Designing a nanobody against a SnoaL-like protein

The target was a SnoaL-like domain-containing protein from Bernardetia, possibly one domain of a longer chain.

Target sequence: MEESEKKSITDFSLLHKNKEQTIQKRIELLYNSMSFSEGVEPNWSSFYDCFTSSAQFINANLDAPMCLDVHTFAQVLQNQIKEHSIPQLFTQEVSHRTQIFGKIAQRFSVFANKIELDGEPTTQGINSIQLICAKGNWLIQSISWYNERTDDKIPTMFL

Starting nanobody: QVQLQESGGGLVQAGGSLRLSCAASGRTDDIKIMGWFRKAPGKEREFVAAIFLDRDSAYYADSVKGRFAFSRDNAKNTVYLQMNSLKPEDTAVYYCVAYMLRPDLDGFSILTFYWGQGTQVTVSS

The site spanned a helical stretch around target F73 to H84, the adjoining loop, and strands and loops including I115, T122 and W145. Numbering runs sequentially along each chain, without an antibody scheme. All structures and outcomes here were predicted by a model, and none was measured. Each round changed the parent sequence, meaning the best design so far. Changed residues are always the binder's, and their contact partners the target's.

Round 1 made the change I33→S in CDR1, where isoleucine lay against target I115 and T122. Once it was introduced, the nanobody became a tighter binder in the prediction. Serine made no steady contact, so the contacts did not explain the gain. The change was kept.

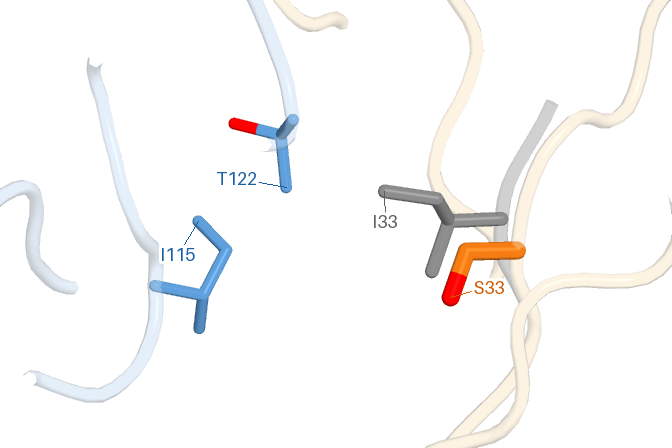
I33→S beside target I115 and T122, with the old side chain gray, the new one orange and target residues blue. The close-ups each come from a single predicted structure, whose polar contacts are dashed; the text follows the consensus of the predictions, so the two can differ.

Round 2 tried G107→R in CDR3, where the glycine backbone hydrogen-bonded to target N61, W145 and N147. It would seem that this left predicted affinity far lower. The model found no reliable binding arrangement, perhaps because a backbone held so close left no room for arginine. The parent sequence stood.

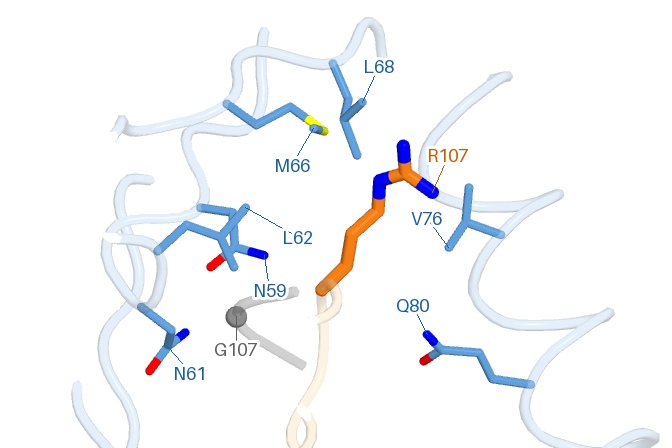
G107→R among target N59, N61, L62 and Q80.

Round 3 combined F108→K + F113→L in CDR3. F108 rested on target L68, F73, V76 and W145, while F113 met I86, P87 and I115 and shared a backbone hydrogen bond with H84. Modelled target engagement was reduced, and the pair was dropped. The binder's placement became uncertain. A charge among hydrophobic residues could have been costly, as could losing the ring at 113.

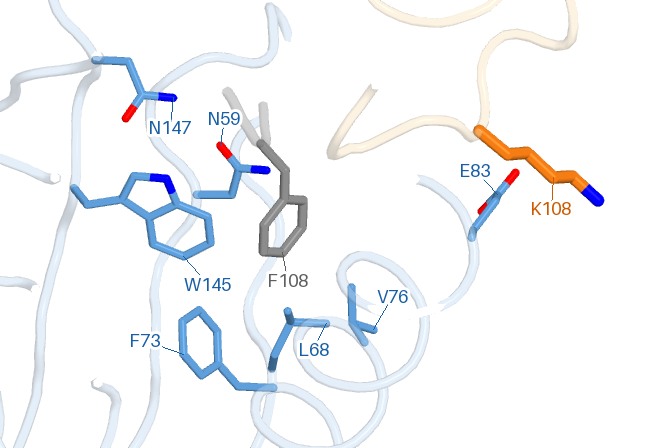
F108→K near target L68, F73, V76 and W145, with the variant laid onto the earlier pose.

Round 4 tested Y99→F + L101→I, at CDR3 residues touching target I115 and T123 respectively. Introduced into the parent sequence, the pair produced no net change in predicted binding and was not kept. F99 reached I115 and T122, and I101 still met T123, so these similar side chains apparently did similar work.

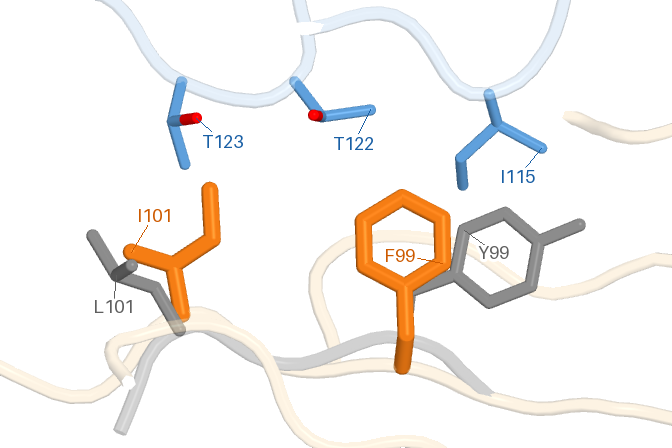
Y99→F + L101→I with target I115, T122 and T123.

Round 5 paired R55→L in CDR2 with D104→R in CDR3. R55 formed a salt bridge with target E120, and D104 had no lasting partner. Probably, by the model's account, the pair left the binder holding about as tightly. L55 still touched E120, while R104 only grazed Q80, E83 and H84. The salt bridge seemed dispensable, unless the effects cancelled. Neither change was retained.

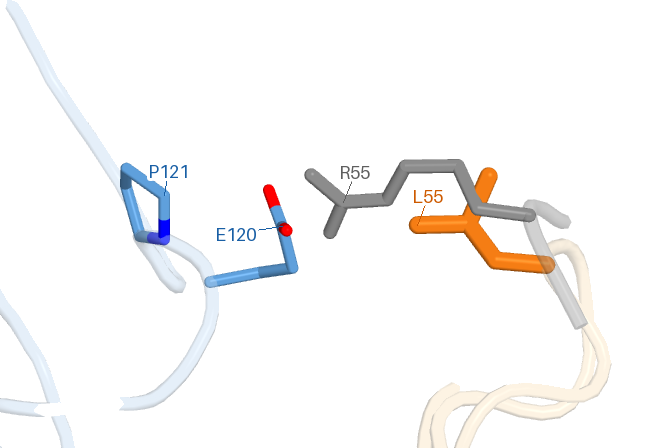
R55→L beside target E120 and P121.

Round 6 made F52→Y + F108→G + I110→S. F52 in CDR2 contacted target E120 and T122, F108 the hydrophobic patch around F73, and I110 both Q80 and H84. With these introduced, the nanobody became a weaker predicted binder, and the set was discarded. Y52 hydrogen-bonded to the E120 backbone, but G108 only brushed N61 and R149, and S110 had no steady partner. Lost hydrophobic contact in CDR3 plausibly outweighed the new bond.

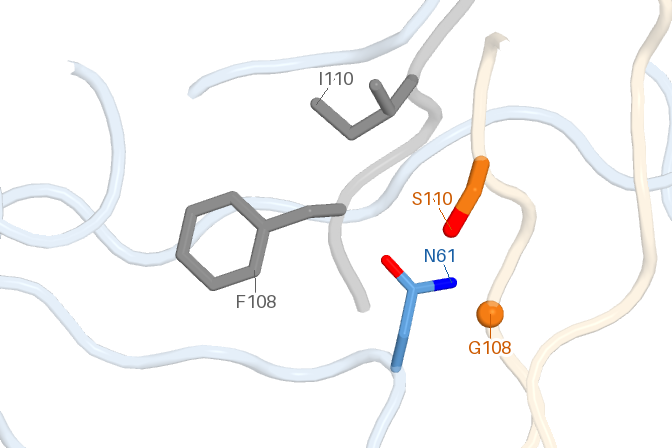
F108→G + I110→S near target N61, with the old binder laid onto the new pose.

Round 7 tried Y59→R + L111→Q. Y59 in CDR2 lay along target E116 and G119, and L111 in CDR3 against I115, T122 and T123. The pair appeared to leave computed affinity much lower and was rejected. No dependable pose emerged. Burying a polar amide at 111 may have hurt, though the loss of Y59 could also have been responsible.

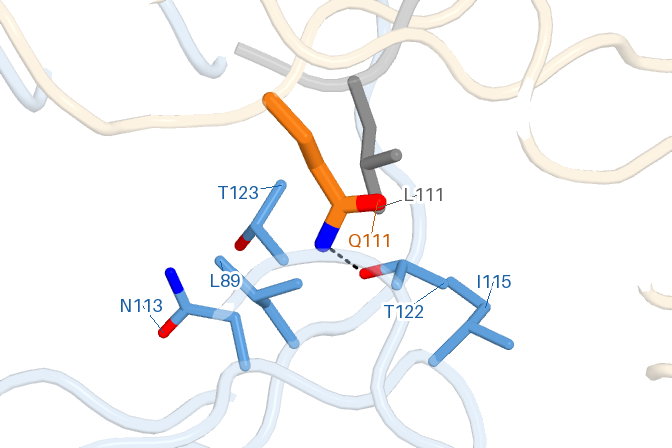
L111→Q among target L89, N113, I115, T122 and T123.

Round 8 changed F52→N alone, replacing the ring that lay on target E120 and T122. Predicted engagement improved, and this became the parent sequence. N52 hydrogen-bonded to the P121 backbone and the pose shifted, bringing binder R45 to target S85 and P87, while binder D106 and G107 lost bonds to N59 and N61. A small, neutral amide probably suited this exposed backbone, although the repositioning may have contributed too.

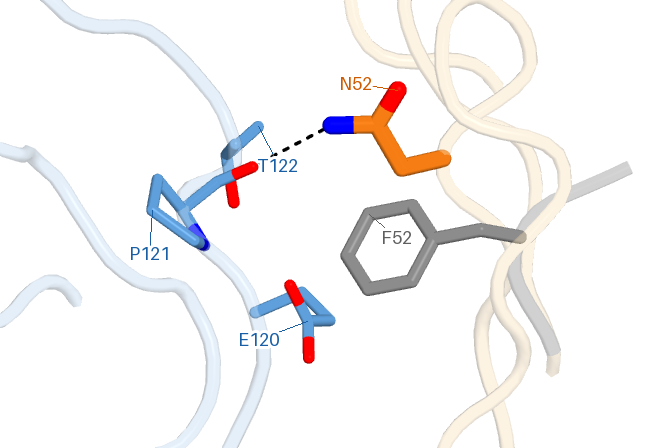
F52→N beside target E120, P121 and T122.

Round 9 combined D54→I in CDR2 with T112→V in CDR3. D54 scarcely reached target T150, and T112 rested on H84. Together they produced a gain in modelled binding and were carried forward. I54 nestled against E148, R149 and K153 and made a backbone hydrogen bond to K153, while V112 stayed on H84. Binder R55 also gained a salt bridge with E148. Isoleucine may have exploited the aliphatic parts of these charged side chains, but its effect was not isolated.

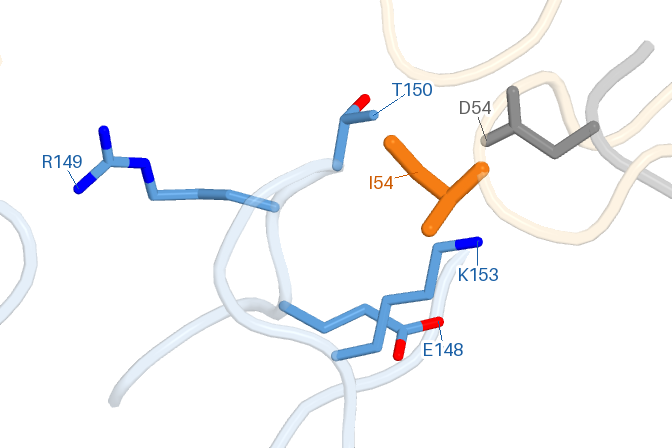
D54→I with target E148, R149, T150 and K153.

Round 10 tested F113→A, removing a ring that contacted target I86 and P87 while its backbone bonded to H84. This probably left the binder less tightly bound, according to the prediction, and the parent sequence stood. Alanine retained the H84 bond and the I86 contact but lost P87, suggesting that the ring itself mattered.

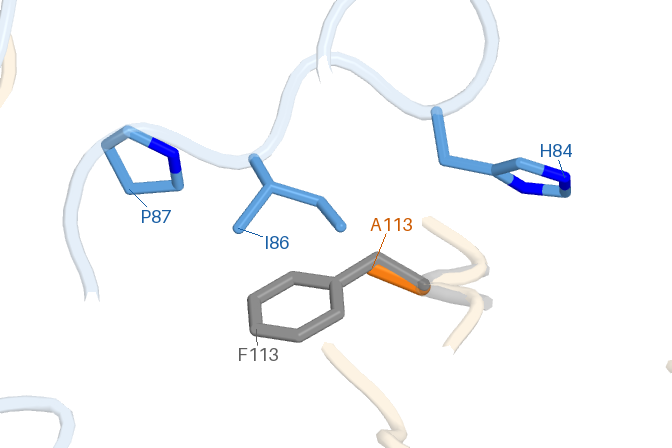
F113→A beside target H84, I86 and P87.

Round 11 made R55→Y + I110→M + F113→Y. R55 bonded to target E148 and the I154 backbone, I110 touched F73 and V76 with a backbone bond to Q80, and F113 sat on I86 and P87. Once these were in place, the nanobody was predicted to be a weaker binder, so none was kept. Y55 traded the salt bridge for a hydrogen bond, M110 touched only L77, and Y113 met I115 but lost P87. Any of these could have been costly.

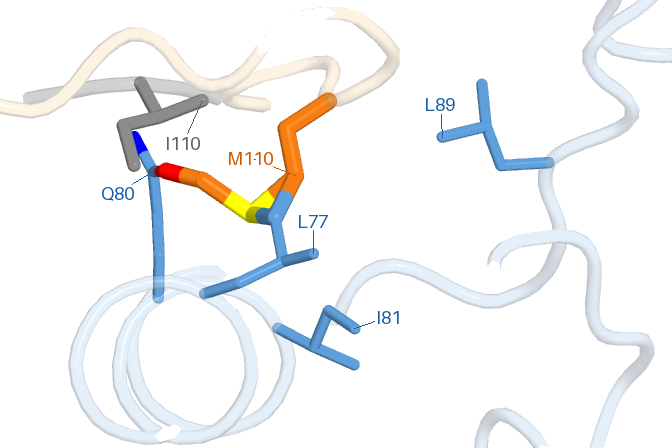
I110→M near target L77, Q80, I81 and L89, with the old binder laid onto the new pose.

Round 12 introduced S109→R + L111→R in CDR3. S109 grazed target Q80, while L111 lay among F36, L77, I86 and L89. It would seem that the pair left expected affinity far lower, and it was dropped. R109 gained nothing, R111 lost F36 and I86, and binder R45 came away from S85 and P87. Long, charged side chains probably fitted this hydrophobic region poorly.

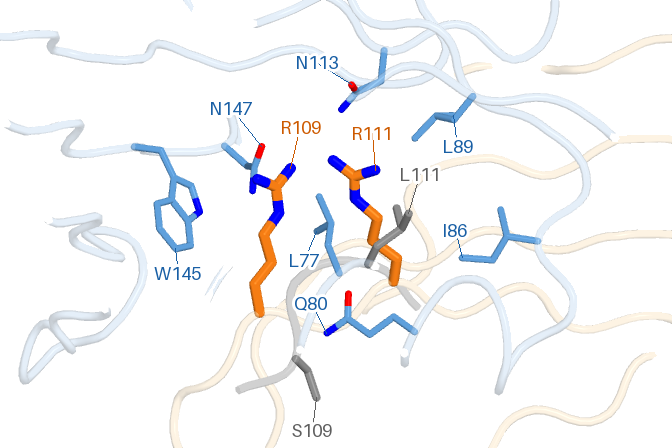
S109→R + L111→R among target L77, Q80, L89 and W145.

Round 13 tried F108→A + L111→P. F108 now touched target M66, L68 and V76, L111 occupied the hydrophobic patch around L89, and both backbones bonded to Q80. Computed engagement improved, and both changes entered the parent sequence. A108 met F73 and L77, P111 met L89, N113 and T123, and binder S109 gained a backbone bond to N113. Proline may have shaped the loop so that a methyl group sufficed at 108, where lysine and glycine had appeared in weaker designs.

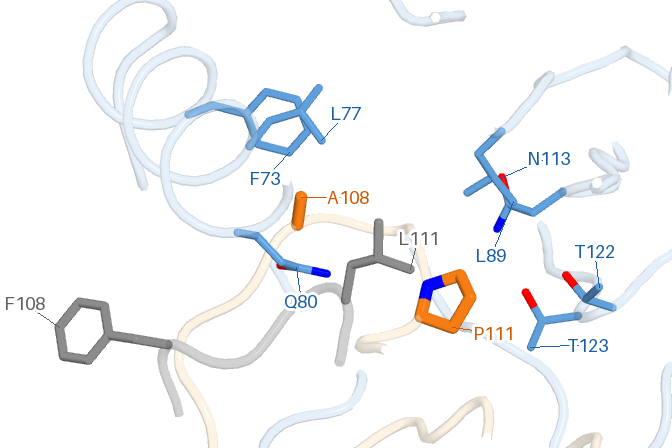
F108→A + L111→P near target F73, L77, L89 and N113, with the old binder laid onto the new pose.

Round 14 changed N52→D, at the amide that hydrogen-bonded to the target P121 backbone. Introduced into the parent sequence, it produced a large loss in predicted binding and was rejected. The bond disappeared, and binder S33, I54 and R55 also lost contacts. Aspartate has nearly the shape of asparagine, so the likely causes were its lack of a side-chain hydrogen-bond donor and its negative charge close to target E120.

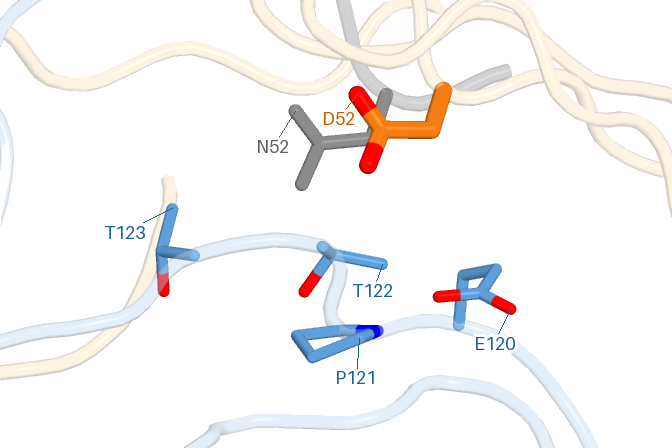
N52→D beside target E120, P121, T122 and T123.

Round 15 combined K32→N + L101→T + S109→L. K32 in CDR1 touched target T123, L101 touched T123 and N147, and S109 lay against W145 with backbone bonds to N113 and N147. The set probably left the binder holding more tightly, as modelled, and was kept. N32 added a hydrogen bond to the E148 backbone, T101 retained its partners, and L109 reached M34, F73, F111 and W145. Filling that hydrophobic pocket was a plausible source of the gain, though the changes were not separated.

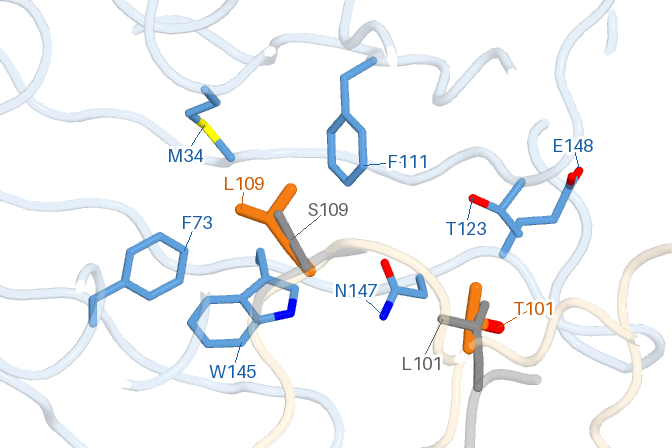
S109→L + L101→T with target M34, F73, F111, T123, W145 and N147.

Round 16 tested I110→L + F113→Y. I110 contacted target L77, Q80 and L89, and F113 contacted I86, P87 and I115 with a backbone bond to H84. Once the pair was introduced, the nanobody became a much weaker predicted binder, and the parent sequence stood. L110 lost L89, while Y113 bonded to the Q88 backbone but gave up H84 and I115. Binder A108 also left F73 and L77, suggesting that even conservative changes could unseat this closely fitted loop.

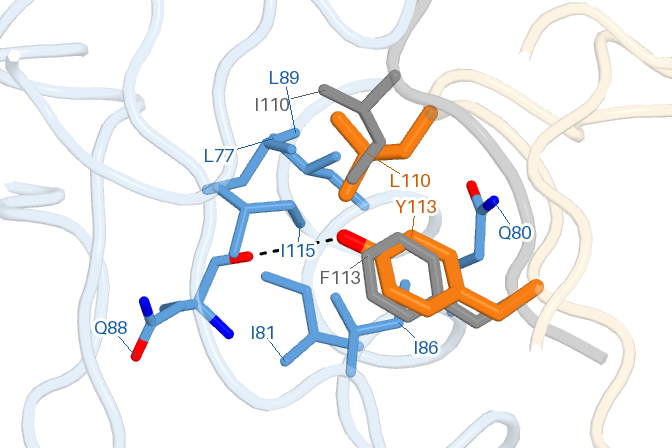
I110→L + F113→Y among target L77, Q80, I86, Q88, L89 and I115.

The best design overall came from round 15 and carried K32→N + I33→S + F52→N + D54→I + L101→T + F108→A + S109→L + L111→P + T112→V. It was predicted to bind far better than the start, with a confidently modelled interface.

Final sequence: QVQLQESGGGLVQAGGSLRLSCAASGRTDDINSMGWFRKAPGKEREFVAAINLIRDSAYYADSVKGRFAFSRDNAKNTVYLQMNSLKPEDTAVYYCVAYMTRPDLDGALIPVFYWGQGTQVTVSS

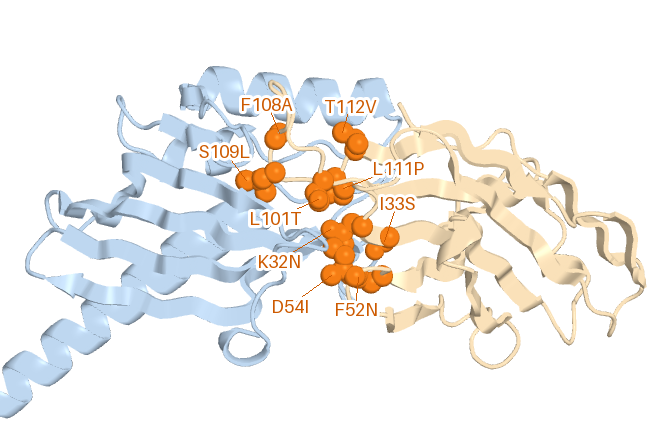
The final complex, with the target pale blue, the binder pale orange and side chains that differ from the start as orange spheres.

For this target, the predictions favored an interface carried by binder positions 108 to 113, with nonpolar side chains and backbone hydrogen bonds to target Q80, H84 and N113. Fit seemed to matter more than size: alanine at 108 together with proline at 111, leucine at 109 for the pocket by target F73 and W145, isoleucine at 110, valine at 112, and phenylalanine at 113 against target I86 and P87. Outside CDR3, they favored small polar residues at binder 32 and 33, a neutral amide at 52 and isoleucine at 54, supported by framework R45 and W115 near target S85 and P87.

The predictions most clearly disfavored aspartate at binder 52, arginine at 107 and alanine at 113. Designs with charged or long polar residues at 108, 109 or 111, or any tested replacement of I110, also fared worse, although those changes were only tried in combination.